User: The target is an RNA-binding protein from Comamonadaceae, with this sequence: MTPFFLDGKMLTMQGVFYPTGYIMAMLPDRDSANAVGREMAAHPGGGQVSLVEPAEVISIIGGTVKGTDDGSGMPSAGSEAATVREFVELAQKGHCGMLIEVPDDANLQRAKDVLHAHNFSYAQRYRMLVIEDIT

The starting design is an 83-residue minibinder: QRYRLAFNPNAEDFELDDEIFKEFKEELEDLKDFDLDTLEGLVYNIFGFYIKENGLEGFEDLDDEEKEKLEELLEYIEELDEQ

The predicted pose of the binder on its target:
């Protein structure tokens, strides 16, 4: 697994967490998150996988949604911030994050299968025009 | 699948190249159940972002090639709406 780093390309123009090309997932505990991370990293062509500690979700990712009424006011207004607040709420309950790169459809399906096997709590796939629920 | 409208084109060096256009079309196709007005809004958001990132003042400042690309996406969503 790669250490978590919030790259500038993972932010909107307003500075809100939006890791285009990734799934951000929350797992019930650190052991579940570590298992997901190991299984995803075991495939050498899959892309980057990072553990995001509950404190990092709250402080680093949650820190990107200051001033909730300061959204763009456009059709996408609030969607980015609302999603981040859900991640933070789960992290406050001890859930652990996983940031999973999705370079292609095969990796998307693999990530879905691995997340389902480990009883993930909440996961969102970030695309350029939409945030997609992982169910 | 549940989708929420958003926008982040991963924009450190946002350019209107063929690869990013292919991604836009793929994502717009996944959203084809949305009405045409919504899809038009997304297309104009793409170009509004481009305008802002390139220091342009508005759509009138797009060159001919850029306007042709805008029209191409607008035609594509009309094709999707007809399906």
């Amino acid at each position: 697994m790669t250490p978590f780093f919030l790259d500038g390309k993972m932010l909107t123009m307003q500075g809100v967490f939006y890791p285009t090309g990734y799934i951000m997932a929350m797992l019930p505990d650190r052991d579940s998150a570590n298992a997901v991370g190991r299984e995803m990293a075991a495939h050498p062509g899959g892309g980057q996988v990072s553990l995001v500690e509950p404190a990092e979700v709250i402080s680093i990712i949650g820190g990107t949604v200051k001033g909730t009424d300061d959204g763009s006011g456009m059709p996408s207004a609030g969607s980015e911030a609302a999603t981040v607040r859900e991640f933070v709420e789960l992290a406050q309950k001890g859930h652990c994050g996983m940031l999973i790169e999705v370079p292609d459809d095969a990796n998307l399906q693999r990530a879905k299968d691995v997340l389902h096997a480990h009883n993930f709590s909440y996961a969102q796939r970030y695309r350029m025009l939409v945030i997609e629920d992982i169910t | 699948q549940r989708y929420r409208l958003a926008f982040n084109p991963n924009a450190e060096d946002f350019e209107l190249d063929d690869e990013i256009f292919k991604e836009f079309k793929e994502e717009l196709e996944d959203l084809k159940d949305f009405d045409l007005d919504t899809l038009e809004g997304l297309v104009y958001n793409i170009f509004g972002f481009y305008i802002k990132e390139n220091g342009l003042e508005g759509f009138e400042d797009l060159d001919d090639e850029e306007k042709e690309k805008l029209e191409e996406l607008l035609e594509y969503i009309e094709e999707l709406d007809e399906q």

Where does it sit on the target?

Model: All structures and outcomes here are computed predictions, not measurements, and real binding may differ. The binder's first strand pairs with the target's strand around Ile131, and the following loop reaches target Lys9, Tyr18 and Thr20. The binder's first helix covers the target loop of Arg127, Met128 and Leu129, while its second meets target Leu129 and Met13. This design is the first reference, and any variant that beats the reference takes its place.

User: What happens if binder Glu12 goes to Asp, Phe24 to Tyr and Glu27 to Tyr?

Model: The variant is predicted to bind more weakly, and the reference stays. In the first helix, Glu27 hydrogen bonds to the backbone of target Met128 and Leu129, and Phe24 rests on target Met128. Loop residue Glu12 meets target Lys9. The variant cannot be placed reliably, but a bulky ring at 27 may be a poor substitute for a carboxylate.

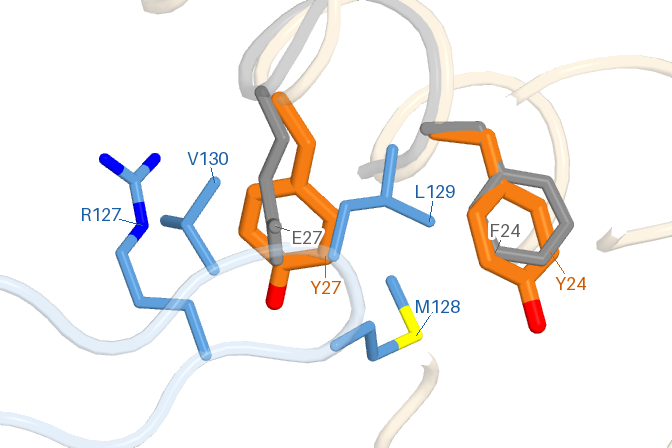
Glu27 to Tyr and Phe24 to Tyr on the earlier pose, with old side chains gray, new ones orange and target Arg127 to Val130 blue. The close-ups each come from a single predicted structure, whose polar contacts are dashed; a bond that most other predictions lack is treated as absent in the text.

User: What about Phe7 to Asn and Asp13 to Ala?

Model: This pair is predicted to strengthen binding and becomes the reference. Loop position 7 trades packing against target Leu129 for a backbone hydrogen bond to target Glu80, and Ala13 grazes target Met128. Binder Asn8 and Asn10 also find new hydrogen bonds, so the loop may settle differently.

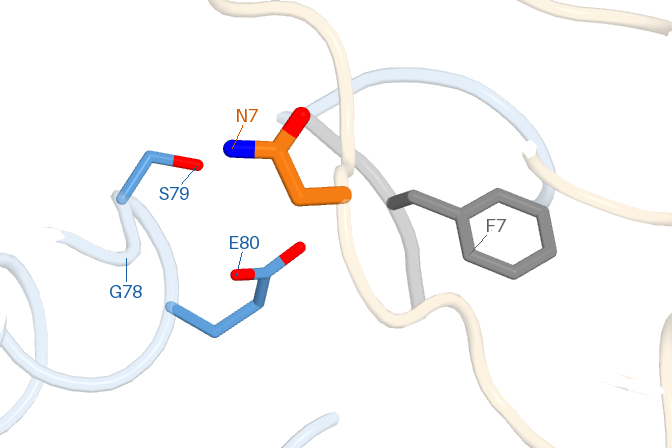
Phe7 to Asn beside target Ser79 and Glu80, with the old binder laid onto the new pose.

User: And Arg4 to Lys, Leu5 to Ile and Leu42 to Tyr?

Model: The predicted effect is strongly negative, so these are dropped. On the strand, Arg4 hydrogen bonds to target Thr83 and Gln124 and forms a salt bridge with target Asp133, while the Leu5 backbone bonds to target Ser79. Leu42, in the second helix, just reaches target Leu129. With no dependable new pose, the cause stays open.

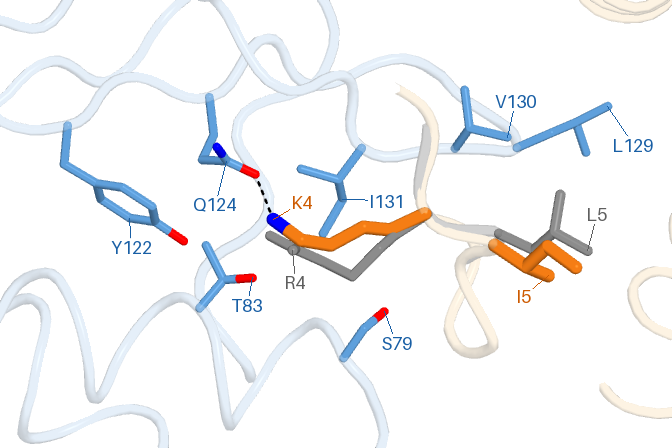
Arg4 to Lys and Leu5 to Ile near target Ser79, Thr83 and Gln124.

User: How do Gln1 to Lys, Tyr3 to Val and Ala6 to Asn fare?

Model: They are predicted to weaken binding greatly, leaving no trustworthy pose. In the reference, Tyr3 lies over target Val130 and Glu132, and Ala6 fits against target Tyr18 and Leu129. Valine may cover too little, or asparagine may crowd a snug site.

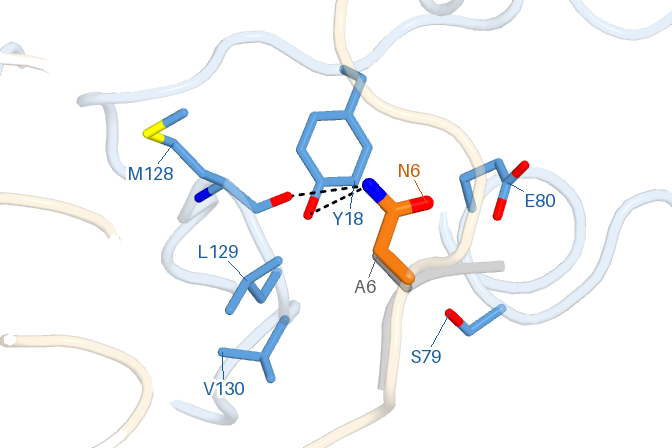
Ala6 to Asn near target Tyr18, Glu80 and Leu129.

User: What of Ala13 to Ile, Leu31 to Lys and Phe49 to Leu?

Model: This variant is far inferior by the score, and its placement is uncertain. It alters hydrophobic contacts from both helices, Leu31 with target Val130 and Phe49 with target Met13. A charge against valine is plausibly costly, though the other replacements may contribute.

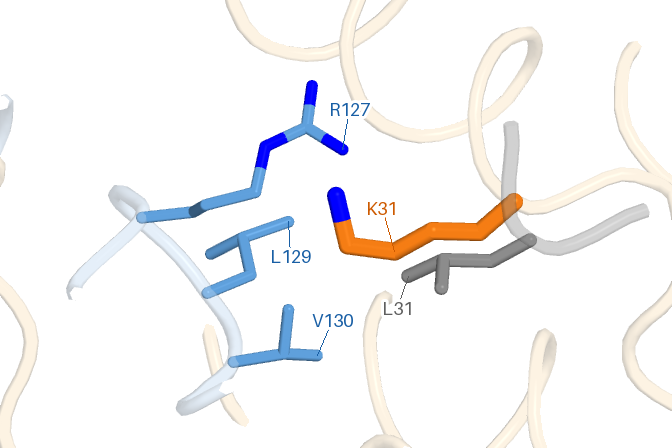
Leu31 to Lys beside target Arg127, Leu129 and Val130.

User: Suppose Glu12 goes to Gln and Leu16 to Ile?

Model: Predicted binding weakens, so neither is kept. Position 12 lets go of target Lys9, and binder Glu23 leaves target Met128. Loop position 16 has no lasting target contact before or after, so the contacts do not reveal its role.

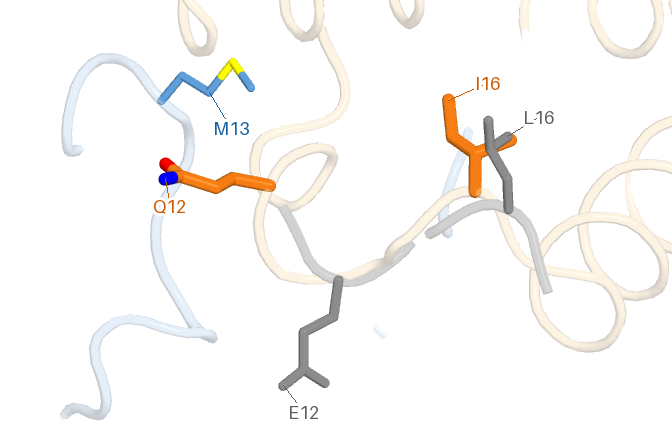
Glu12 to Gln and Leu16 to Ile with target Met13, the old binder laid onto the new pose.

User: What about Arg4 to Leu, Asn10 to Ile, Ala11 to Ser and Asp30 to Phe?

Model: Predicted binding is essentially unchanged, and the reference stands. Leu4 keeps the backbone bond to target Ile131 but loses arginine's polar contacts. Ile10 gives up hydrogen bonds while packing against target Tyr18, Thr20 and Met128, and Phe30 leans on target Arg127 in place of a salt bridge. New backbone bonds, from Ser11 to target Leu11 and binder Pro9 to target Met13, may offset the losses.

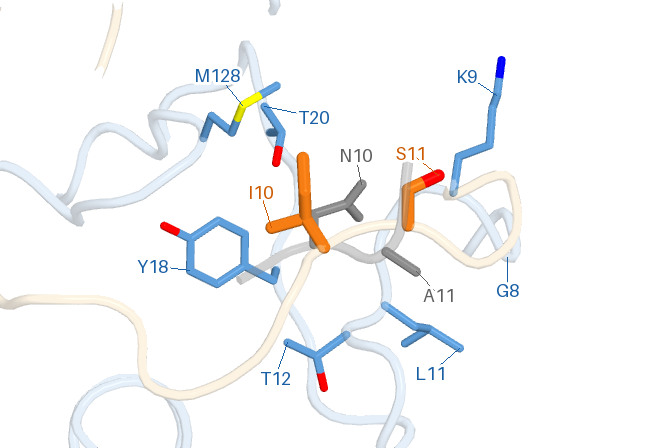
Asn10 to Ile and Ala11 to Ser near target Leu11, Tyr18 and Thr20.

User: And Arg2 to Lys, Leu5 to Ile, Glu27 to Asp and Glu40 to Arg?

Model: This variant is predicted to bind more tightly, and all four carry forward. Asp27 still bonds to the backbone of target Met128 and Leu129 and adds a salt bridge with target Arg127. Lys2 gains one with target Glu132, despite lying near the like charge of target Lys112. Ile5 keeps its backbone bond, and Arg40 makes no steady contact. The new charge pairs may explain the gain.

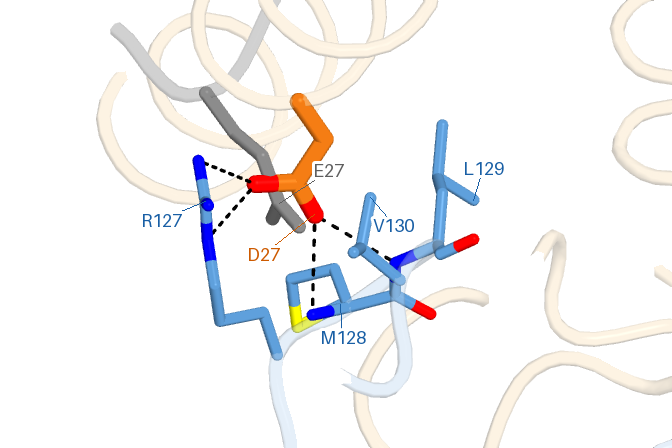
Glu27 to Asp against target Arg127, Met128 and Leu129.

User: What follows from Ile5 to Leu, Asn7 to Gln, Asn10 to Gly and Ala13 to Val?

Model: The predicted effect is negative. Positions 5 and 7 keep their backbone bonds and Val13 settles on target Met128, but Gly10 loses the hydrogen bond to target Thr20, and binder Arg4 loses its bond to target Thr83. Glycine may also loosen the loop.

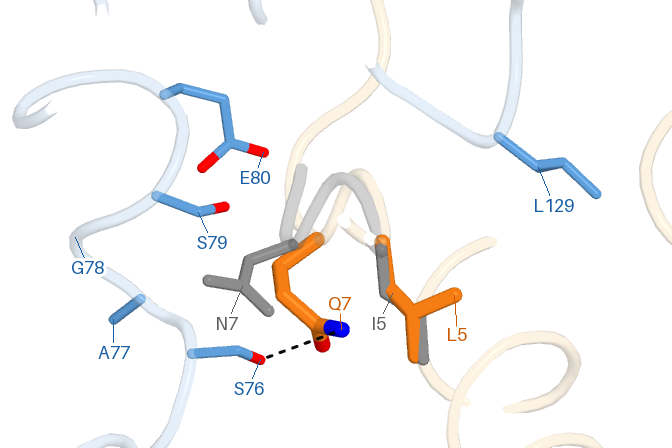
Asn7 to Gln and Ile5 to Leu near target Ser79 and Glu80.

User: How about Ile5 to Ser, Leu28 to Tyr and Phe49 to Gln?

Model: Binding is predicted to be much weaker, with no reliable pose. In the reference, Leu28 touches target Leu129 and Phe49 touches target Met13. A larger residue at 28 and a polar one at 49 may suit these greasy partners poorly, and serine may make the strand less stable.

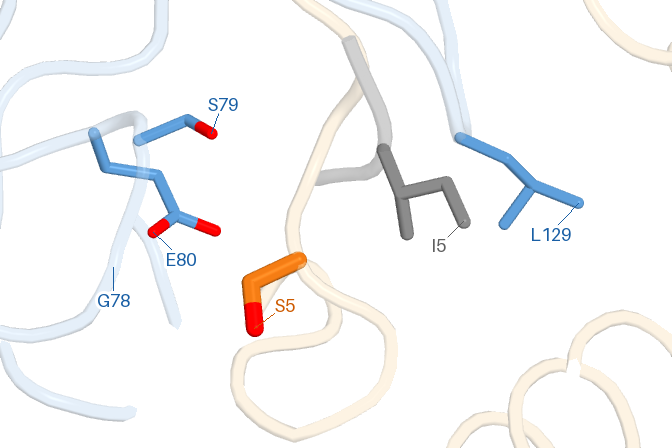
Ile5 to Ser on the earlier pose, near target Ser79 and Leu129.

User: And Asn7 to Gly, Leu42 to Asn and Phe49 to Tyr?

Model: By the score this is far inferior, and no convincing complex emerges. Leu42 rests against target Leu129 in the reference, where a polar amide could be unwelcome. Glycine might also unsettle the backbone bond from position 7 to target Glu80. No replacement can be blamed alone.

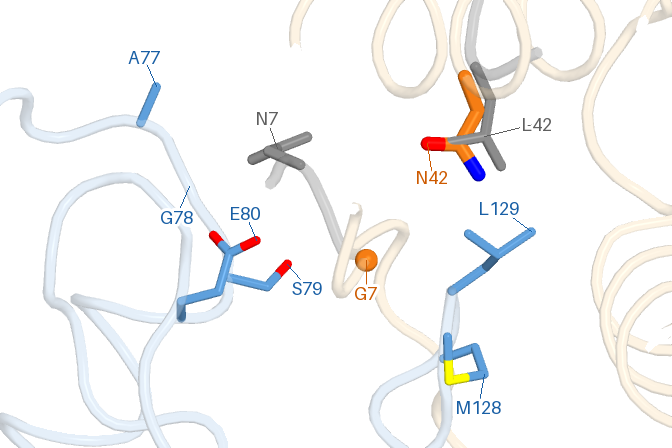
Asn7 to Gly and Leu42 to Asn on the earlier pose, near target Glu80 and Leu129.

User: What about Tyr3 to Phe, Glu12 to Phe and Asp27 to Tyr?

Model: These are predicted to weaken binding sharply. The new contacts are unknown, but tyrosine cannot reproduce the salt bridge from Asp27 to target Arg127. Tyrosine at 27 again accompanies a loss, which suggests that this target loop prefers an acid.

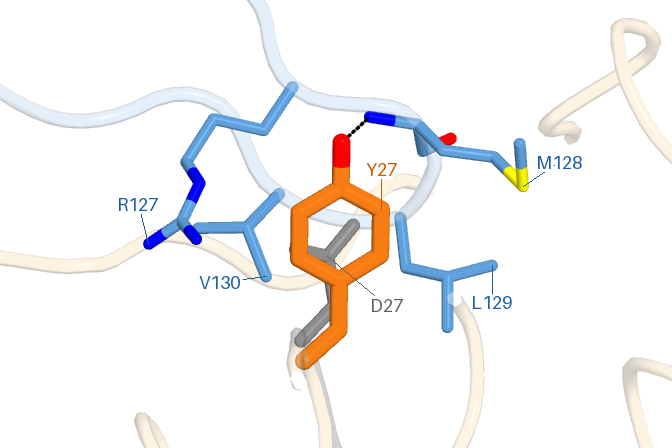
Asp27 to Tyr beside target Arg127, Met128 and Leu129.

User: What do Ile5 to Pro, Phe24 to Tyr and Phe49 to Tyr do?

Model: Their predicted effect is positive, making this the reference. Pro5 keeps the backbone bond to target Ser79, Tyr24 stays on target Met128 and Leu129, and Tyr49 stays on target Met13. Binder Arg4 even loses its salt bridge, so the contacts do not explain the gain. Both tyrosines appear in earlier losing variants, showing that a losing group can contain acceptable replacements.

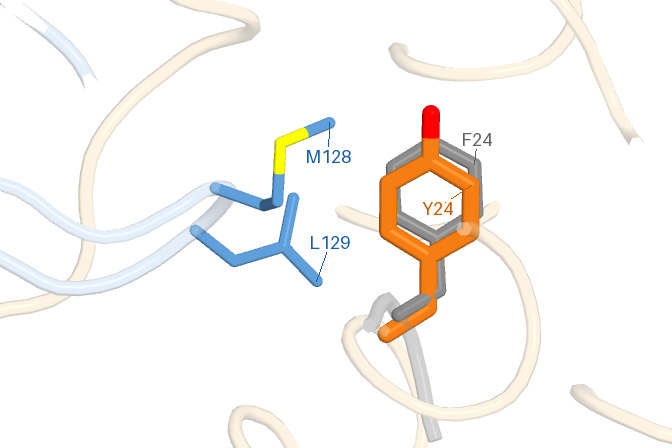
Phe24 to Tyr against target Met128 and Leu129.

User: And Glu12 to Gln, Tyr24 to Met and Glu26 to Lys?

Model: The variant is superior by the score and takes over as reference. Met24 covers target Met128 and Leu129 as the ring does, so an aromatic seems unnecessary. Gln12 leaves target Lys9, and Lys26 brings a like charge near target Arg127, neither an obvious help. The benefit may be indirect, as binder Arg4 regains its salt bridge with target Asp133 and the binder's Ala6 backbone bonds to target Tyr18.

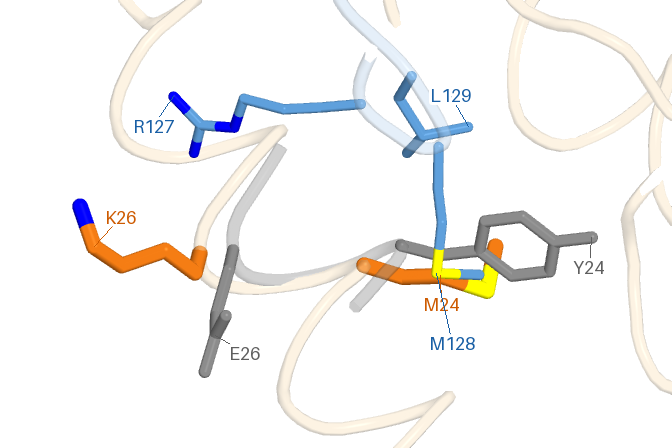
Tyr24 to Met and Glu26 to Lys near target Arg127, Met128 and Leu129.

User: How do Arg4 to His, Asn7 to Pro and Leu42 to Asp compare?

Model: That variant is predicted to bind more weakly. His4 hydrogen bonds to target Asp133 but no longer to target Thr83 or Gln124. Pro7 loses the packing against target Leu129, and Asp42 only skims that residue, so poorer cover of the leucine may contribute.

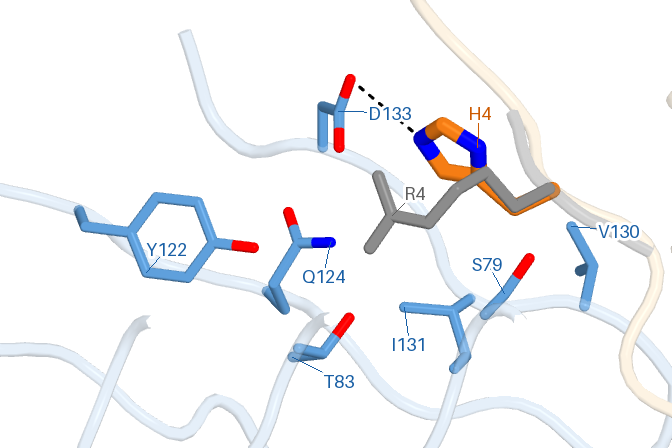
Arg4 to His near target Thr83, Gln124 and Asp133.

User: What of Asn7 to Arg, Asn10 to Val, Gln12 to Arg and Glu23 to Tyr?

Model: Together they are inferior by the score. Val10 exchanges hydrogen bonds to the backbone of target Leu11 and Thr12 for contact with target Tyr18, and Tyr23 leaves target Met128. Arg12 lies against target Lys9, another positive residue. These changes may outweigh the backbone bond from Arg7 to target Glu80.

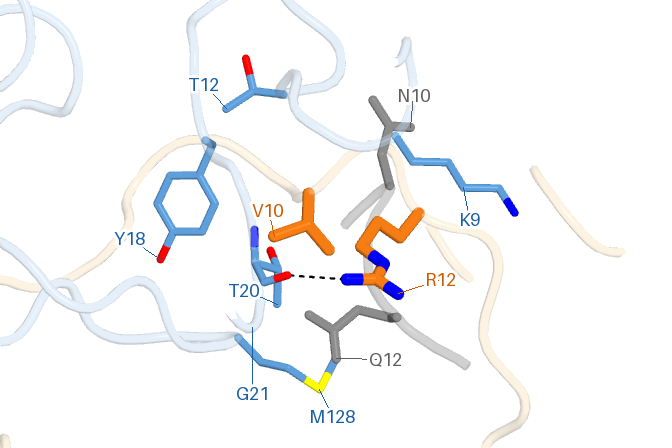
Asn10 to Val and Gln12 to Arg near target Lys9 and Tyr18, with the old binder laid onto the new pose.

User: And Pro5 to Lys, Met24 to Glu and Leu31 to Met?

Model: The predicted effect is large and negative, and the pose becomes unreliable. Glu24 would put a charge where methionine covers target Met128 and Leu129, a plausible penalty. Changing the strand or the contact of Leu31 with target Val130 may also matter.

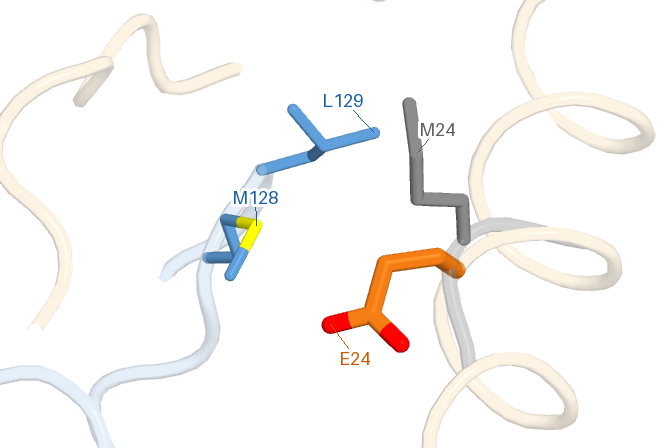
Met24 to Glu beside target Met128 and Leu129.

User: What does Asn8 to Met do?

Model: It is predicted to strengthen binding and is kept, with the credit belonging to this replacement alone. Asn8 hydrogen bonds to the backbone of target Lys9, Leu11 and Tyr18. Met8 instead nestles among target Thr12, Gln14, Val16 and Glu80, and the binder backbone at 7 and 8 bonds to that glutamate. A flexible, nonpolar side chain probably fills this space better.

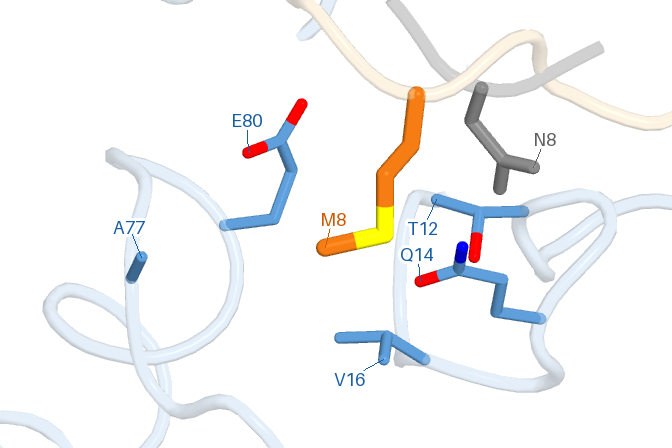
Asn8 to Met among target Thr12, Gln14, Val16 and Glu80, with the old binder laid onto the new pose.

User: What about Asn7 to Phe, Ala11 to Glu, Asp27 to Glu and Leu42 to Lys?

Model: This variant is predicted to bind far more weakly and has no dependable pose. Lys42 would bring a charge to target Leu129, and Glu11 adds bulk where alanine pairs with the backbone of target Leu11. Earlier references hold the target's Arg127 loop with Glu27, so that replacement alone seems an unlikely explanation.

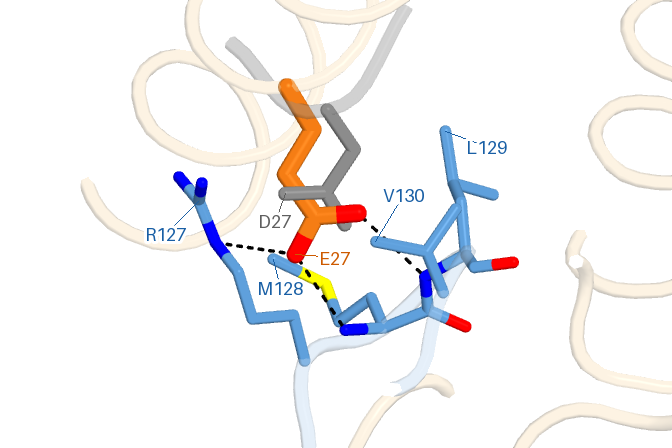
Asp27 to Glu beside target Arg127, Met128 and Leu129.

User: Which design is best overall?

Model: The best is the variant that introduces Met8: QKYRPANMPNAQAFELDDEIFKEMKKDLEDLKDFDLDTLRGLVYNIFGYYIKENGLEGFEDLDDEEKEKLEELLEYIEELDEQ

It is predicted to bind far more tightly than the start, with a confidently modelled interface. It carries Lys2, Pro5, Asn7, Met8, Gln12, Ala13, Met24, Lys26, Asp27, Arg40 and Tyr49.

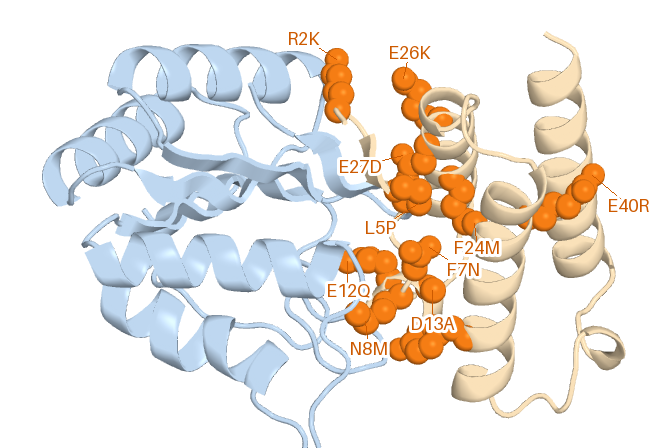
The final complex, with the target pale blue, the binder pale orange and side chains that differ from the start as orange spheres.

User: What does this target want from a binder?

Model: The predictions favor a strand and loop that pair with the target's backbone at Asp133, Ile131 and Leu129, then Met13 and Leu11. Along that stretch of the binder they favor Tyr3 over target Val130, a small Ala6 beside target Tyr18 and, most directly, Met8 near target Val16. Binder Arg4 and Asn10 supply polar contacts, though one variant replaces both at no net predicted cost.

On the helices, they favor an acid at 27, preferably Asp, facing target Arg127 and the neighbouring backbone. Around it belong hydrophobic side chains: Met or an aromatic at 24 and leucines at 28, 31 and 42 to cover target Leu129 and Val130, plus Phe or Tyr at 49 for target Met13.

They disfavor tyrosine at 27, charges at 24 or 31, polar residues at 42 and loss of the ring at 49. Each of those comes with other replacements, so these warnings remain inferences.